Shaping a minibinder against a Campylobacter lipoprotein

The starting design was a 76-residue minibinder that laid a short strand along an edge strand of its target, with a helix on either side adding contacts. The target was the DUF1425 domain of a putative periplasmic lipoprotein from Campylobacter.

Target sequence: MKKLAMFLICAMLFGCAGNSDIVLGDNGYNSNLVSLEAIDRDIVQGINHRFNDLGLLEFQVILKSNSEMDVAYKVIWLDESGFELRNSIDESYKVLRLNANRQISINKLAQDKRAKSFKIYLTTKGL

Starting binder: SIEEMIDKTEDEIFEKALLIYQQYKLRYEVAAKAAAEANDNDPNVEVYFDNLEDILQLKKEIKELLEIYEILLALQ

The two are predicted to dock like this:
Amino acid sequence: MKKLAMFLICAMLFGCAGNSDIVLGDNGYNSNLVSLEAIDRDIVQGINHRFNDLGLLEFQVILKSNSEMDVAYKVIWLDESGFELRNSIDESYKVLRLNANRQISINKLAQDKRAKSFKIYLTTKGL
Amino acid sequence: SIEEMIDKTEDEIFEKALLIYQQYKLRYEVAAKAAAEANDNDPNVEVYFDNLEDILQLKKEIKELLEIYEILLALQ
């Protein structure tokens, strides 16, 4: 019985995508969610977040720069009490290229239901 | 017991497979919304997905769990 369920799960890994909308619409910089170092605040266009059908936190950070530049970012997931949840994948900065006058979004999904909030660090220092 | 270890391993595999599904679902939904927005008002909308590494790590973990699962089945 469970062997068949596992085969079905593997088949579902190639399967269906839903048509649910991700809520966009926060037009402001929120210092509780975003930390900026050596980056113009106006580059951050908005931040959206929600909990999905499984209770996992999703967020989106919308960026736009007037000039071509590289940005380093790091994501920290926080539990209900505000303590950092360790995640080996998200422990280091990653680099993203911003093209001039093109909007781009960073999209992340928490892999742990204990994640109730997040913080994203953006910097150009050391690039 | 071996039976309890089998059940736990199956549950872990299932939960990680659901996480992979959720990662693909996010990717699809965000890409579809960006394409719709590019059509209407701004053709210069890009989407960056920082989830390929997450998916690859989950697949690696499932592979390791399947190896453990085969051993447990042989022992029961």

Every structure here, and every gain, loss or tie, was a computational estimate rather than a measurement. Binder E46 and Y48 made backbone hydrogen bonds with target Q103, S105 and N107. The first helix lay across target L54 and L109, and the second reached target I89. Each mutant was built on, and compared with, the best design so far, which I call the template.

We began with E29I/V45A. Binder E29 had rested against target S20, and V45 had grazed target Q103. The mutant showed a predicted loss in affinity. Both new side chains made only glancing contact, and binder L26 lost target L109, perhaps the more costly change.

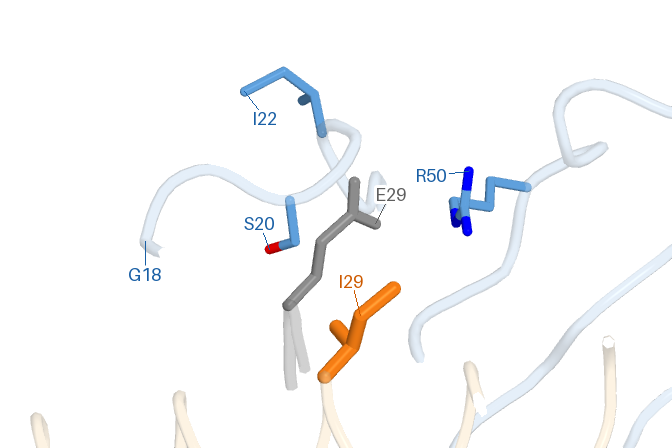
E29I near target S20 and I22, with the old side chain gray, the new one orange and target residues blue. Dashes in these pictures mark polar contacts in a single prediction; the text goes by what most predictions agree on, which may be fewer bonds.

Next came L73F, at a second-helix position with no lasting target contact. The modelled hold was about the same. The phenylalanine also stayed clear of the target, so its ring had little to add.

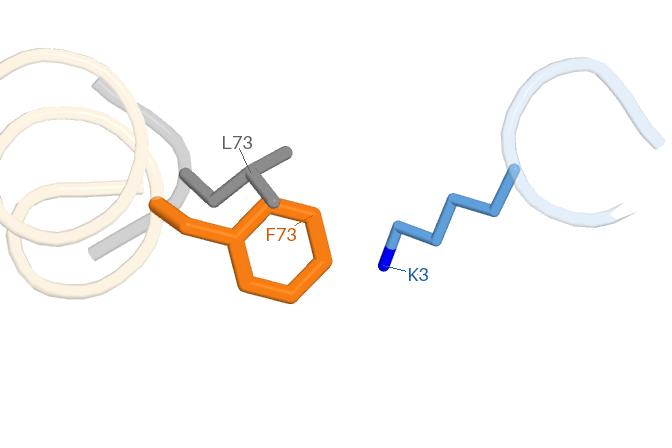
L73F, with target K3.

In A17S/L19V, binder A17 had been off the interface and L19 had touched target Q111. This variant was predicted to perform on par with the template. V19 reached target L56 as well, but the pose shifted and some strand hydrogen bonds disappeared, so gains and losses may have cancelled.

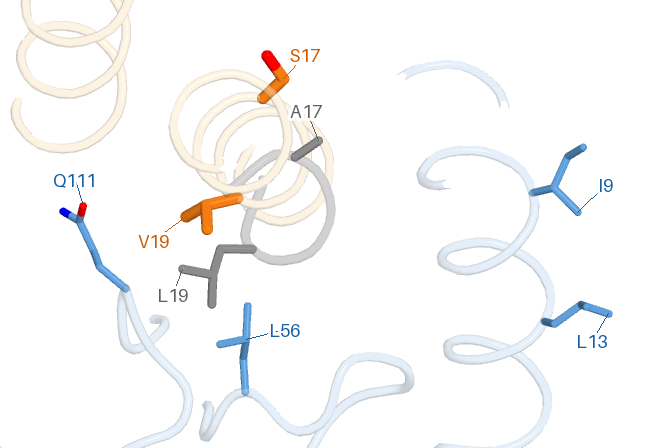
A17S/L19V, with target I9, L13, L56 and Q111.

L26F changed a first-helix leucine that leaned on target L109. It outperformed the template in predicted binding and took its place. The ring spread across target E58, N107, K108 and L109, while binder Q23 gained hydrogen bonds to target L109 and Q111. A broad, flat side chain probably covered this surface more fully.

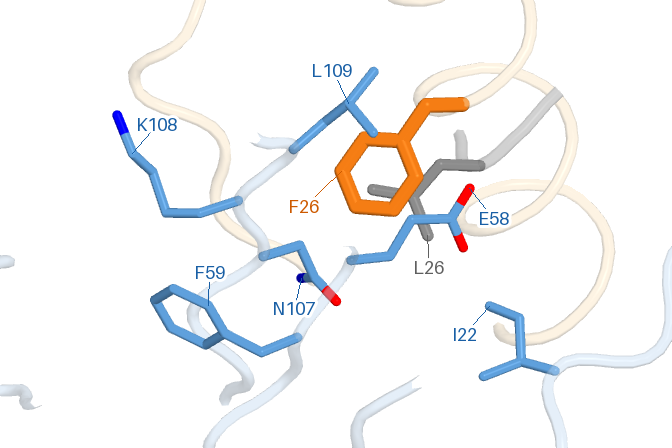
L26F among target E58, N107, K108 and L109.

E10D/F26Q replaced that ring, along with a glutamate that had no regular partner. Computed affinity fell sharply. The mutant could not be placed reliably on the target, so there were no contacts to read. I suspect the lost ring, although the substitutions were not separated.

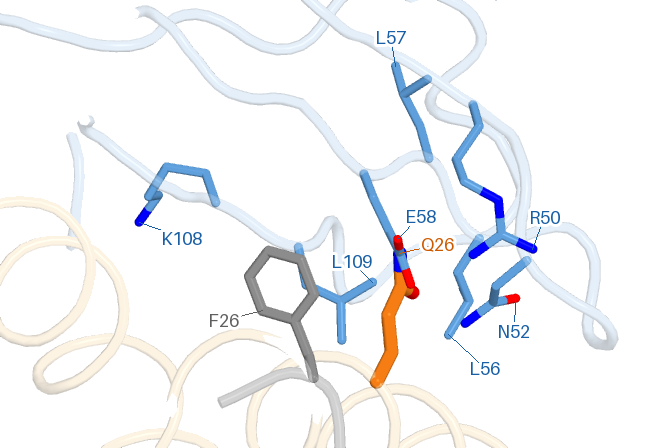
F26Q laid onto the earlier design's pose, with target E58, K108 and L109.

V30I enlarged a first-helix valine lying against target N107. The predicted grip held steady. Isoleucine touched the same residue, and its extra carbon found no new partner.

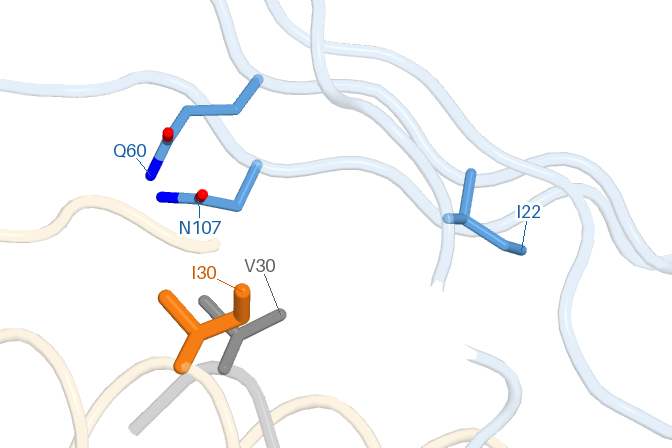
V30I, with target I22, Q60 and N107.

F26K altered only the ring covering target E58 and N107 through L109. The variant performed far worse in the predictions. Lysine formed a salt bridge with target E58 but gave up the rest of the patch, and the pose moved. Evidently a charge pair was a poor exchange for broad nonpolar contact.

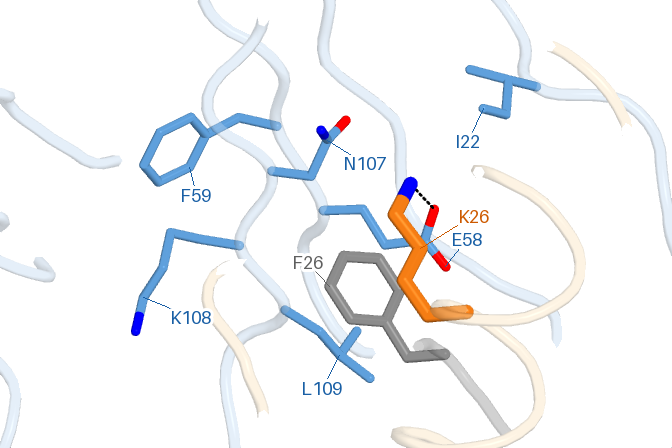
F26K, with target E58, N107, K108 and L109.

In I13Y/Q22Y, binder I13 had been free of the target, while Q22 had hydrogen-bonded to target N52 and touched L54 and L56. The mutant was computed to underperform the template. Y22 kept only target L54, and Y13 brushed target M6. The binder shifted and its L18 left target L54, suggesting that the added bulk fitted poorly.

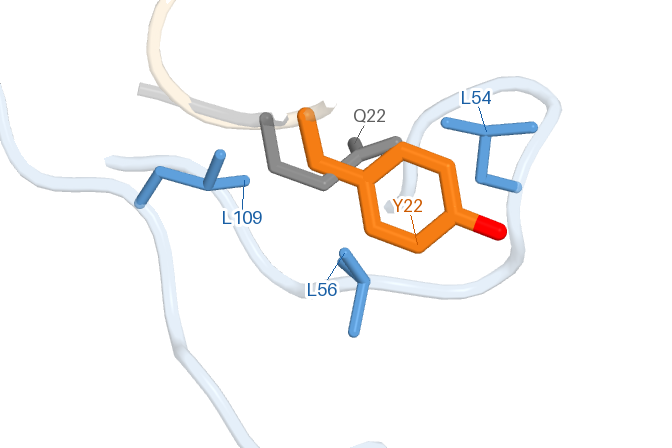
Q22Y near target L54, L56 and L109, with the old binder laid onto the new pose.

Y21F/Q22K changed the same glutamine and its neighbour, which had no consistent contact. Predicted affinity dropped. K22 formed a salt bridge with target D53 but lost target N52 and L56, while F21 met target M12. A long, charged side chain may have been awkward beside the target's leucines.

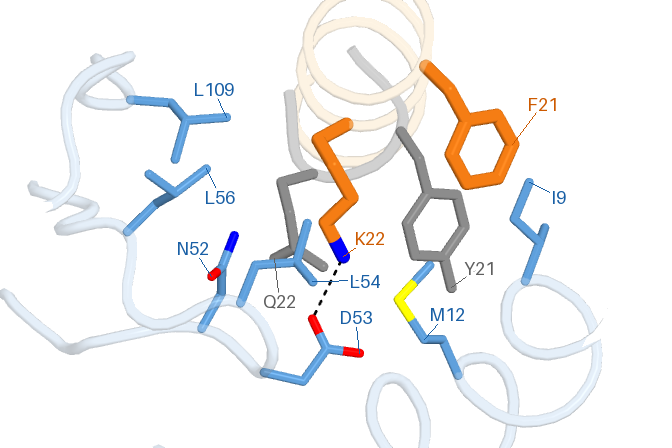
Y21F/Q22K, with target M12, N52, D53, L54 and L56.

Then came Y48H/E53A. On the strand, binder Y48 had hydrogen-bonded to target Y73 and nestled against L96, I104 and I106. Binder E53 had touched target I89 and paired with K94. The modelled hold tightened, and both substitutions were carried forward. Histidine preserved the tyrosine's contacts, alanine surrendered the salt bridge, and binder D50 gained backbone hydrogen bonds to target N107 and K108. Smaller side chains may have let the strand's end settle closer, though neither could be credited alone.

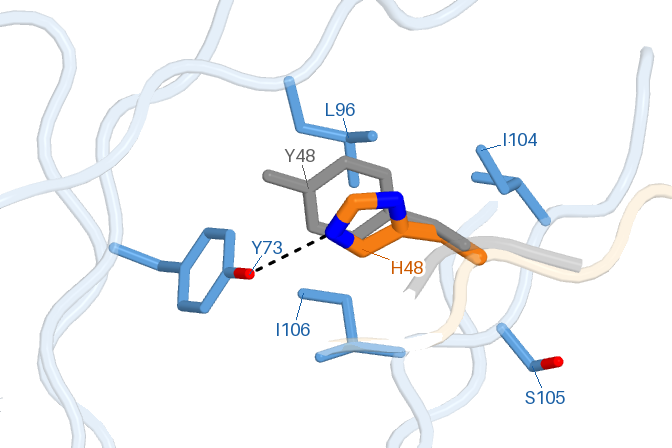
Y48H, with target Y73, L96, I104 and I106.

V30I was tried on this new template, where the valine still touched target N107. This time it was predicted to perform worse. Isoleucine added target I22, but binder D50 lost its new backbone bonds and Q23 its bond to target L109. Bulk that had been tolerated earlier perhaps disturbed the adjusted fit.

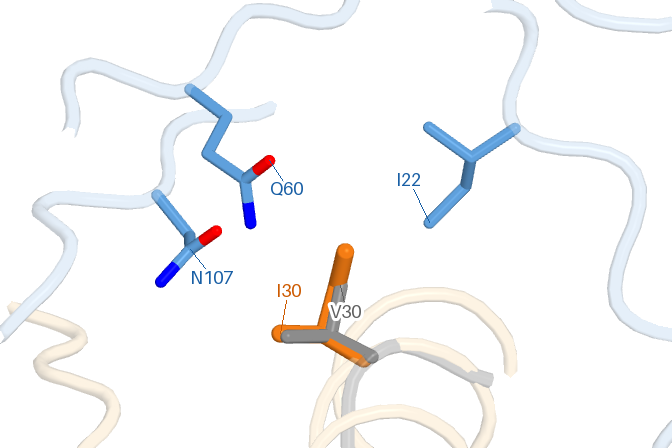
V30I, with target I22, Q60 and N107.

Q22A/Q23N/L52D followed. Binder Q22 had contacted target N52, L54 and L56, Q23 had engaged target L109 and Q111, and L52 had no steady partner. The mutant beat the template in computed binding and succeeded it. A22 only skimmed the target's leucines, N23 touched target L109 and hydrogen-bonded to Q111, and D52 stayed off the interface. Binder K25 gained target C16, and binder N51 gained target K108, although binder D54 lost its salt bridge there. Shorter side chains plausibly seated the helix better, but no substitution was isolated.

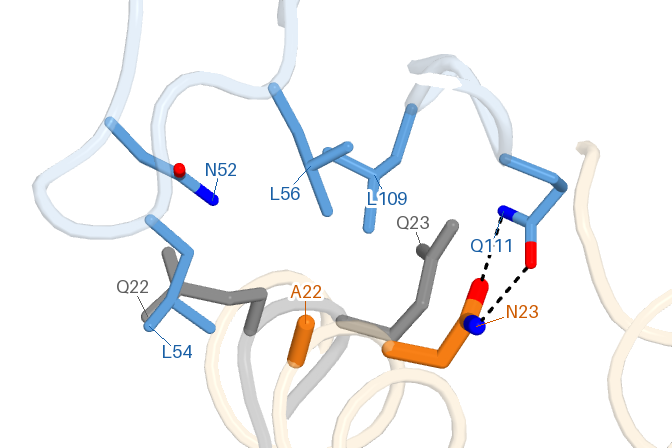
Q22A/Q23N, with target N52, L54, L56, L109 and Q111.

In V45K/D54F/K59Q, binder V45 had grazed target Q103, D54 had touched target I89 and Q111 near the like-charged D90, and K59 had been unengaged. Predicted affinity was at parity with the template. F54 spread over target N87, I89, D90 and Q111, and K45 leaned on target Q103. However, binder D50 lost its salt bridge with target K94, possibly offsetting those gains.

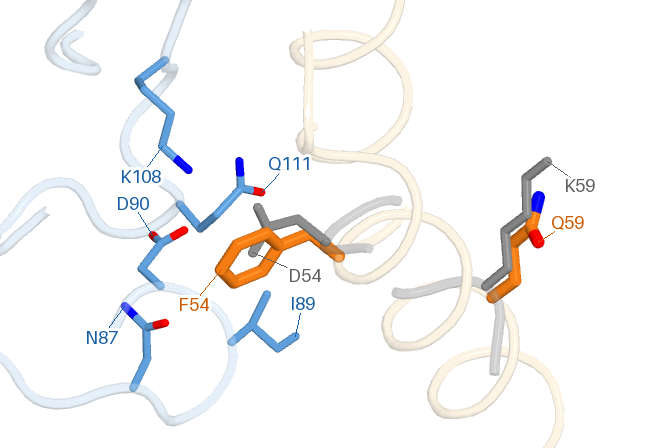
D54F/K59Q, with target N87, I89, D90 and Q111.

F14W/N23D changed a phenylalanine away from the interface and the asparagine beside target L109 and Q111. The computed hold loosened greatly. D23 kept target Q111 but lost L109, W14 met target A5, and the pose shifted. A charge beside that leucine may have been costly, though the tryptophan could also have displaced the helix.

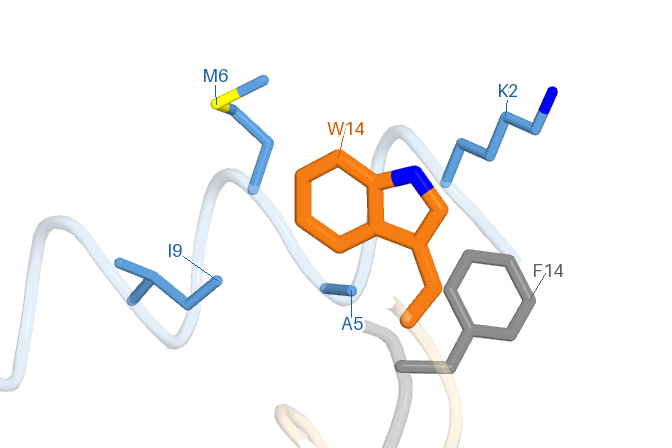
F14W near target K2, A5, M6 and I9, with the old binder laid onto the new pose.

N23L/K25D/D50Q altered the same asparagine and two charged residues. Binder K25 had touched target C16 and paired with D53, while binder D50 had bridged target K94 and K108 and hydrogen-bonded to Y73. The variant was predicted to perform far worse. L23 made no hydrogen bond, D25 left the target, and Q50 kept target Y73 but neither salt bridge. Losing these polar links together probably explained the fall.

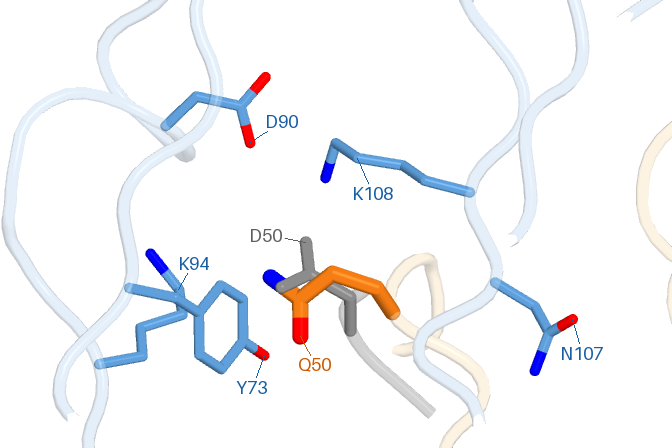
D50Q, with target Y73, D90, K94, N107 and K108.

In F14M/A22I, binder F14 had no lasting contact and A22 had skimmed target L54, L56 and L109. The mutant matched the template in modelled binding. I22 settled against target L54 and M14 found no partner, while binder K25 lost target C16 and D53. Position 22 apparently had room for a moderate nonpolar group, and the K25 contacts seemed dispensable here.

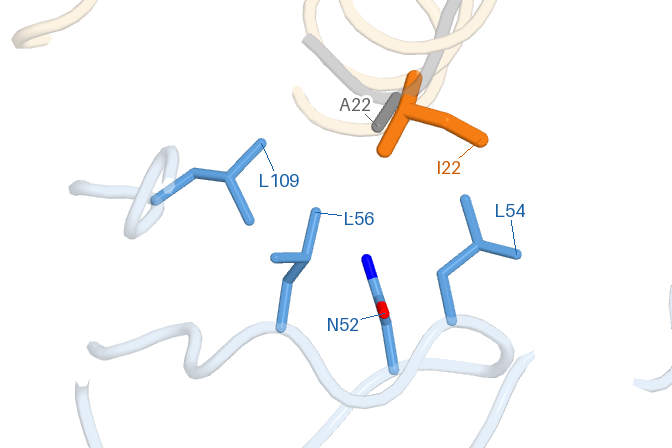
A22I, with target N52, L54, L56 and L109.

D50Q was then made alone, replacing the aspartate between target K94 and K108. Predicted affinity declined. Glutamine still reached both lysines but formed no salt bridges and lost target Y73, while binder N51 lost target K108 and L109. The site seemed to prefer a short, negative side chain. The drop was smaller than with N23L/K25D/D50Q, so the other substitutions there had probably added to the cost.

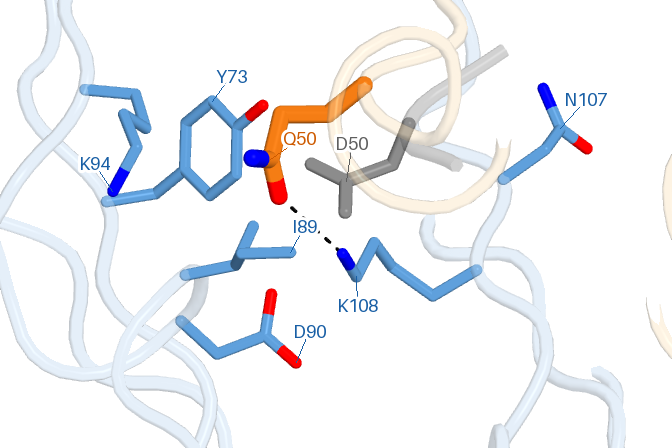
D50Q, with target Y73, D90, K94, N107 and K108.

The best design overall therefore carried Q22A/Q23N/L26F/Y48H/L52D/E53A. It was predicted to bind far better than the starting design, with a confidently modelled interface.

Final binder: SIEEMIDKTEDEIFEKALLIYANYKFRYEVAAKAAAEANDNDPNVEVHFDNDADILQLKKEIKELLEIYEILLALQ

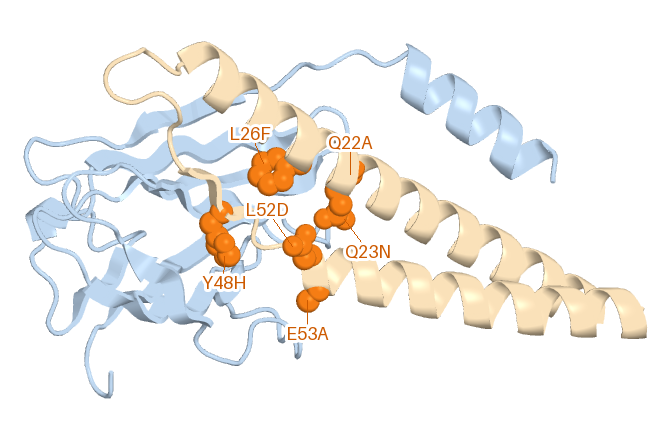
The final complex, with the target pale blue, the binder pale orange and side chains that differ from the start as orange spheres.

So what did this target want? The predictions favored a binder strand paired with target Q103, S105 and N107, with histidine or tyrosine at binder position 48 hydrogen-bonding to target Y73. The clearest side-chain preferences were phenylalanine at binder 26, covering target E58 and N107 through L109, and aspartate at binder 50, between target K94 and K108. Along the binder's first helix, they favored alanine or isoleucine at 22, a neutral amide at 23 near target Q111, and valine at 30.

The predictions argued against polar or charged side chains at binder 26 and against neutralizing binder 50. Tyrosine or lysine at 22, and aspartate or leucine at 23, also looked unfavorable, though only in company with other substitutions. Above all, a new contact was no guarantee of a predicted gain when existing ones were lost to make it.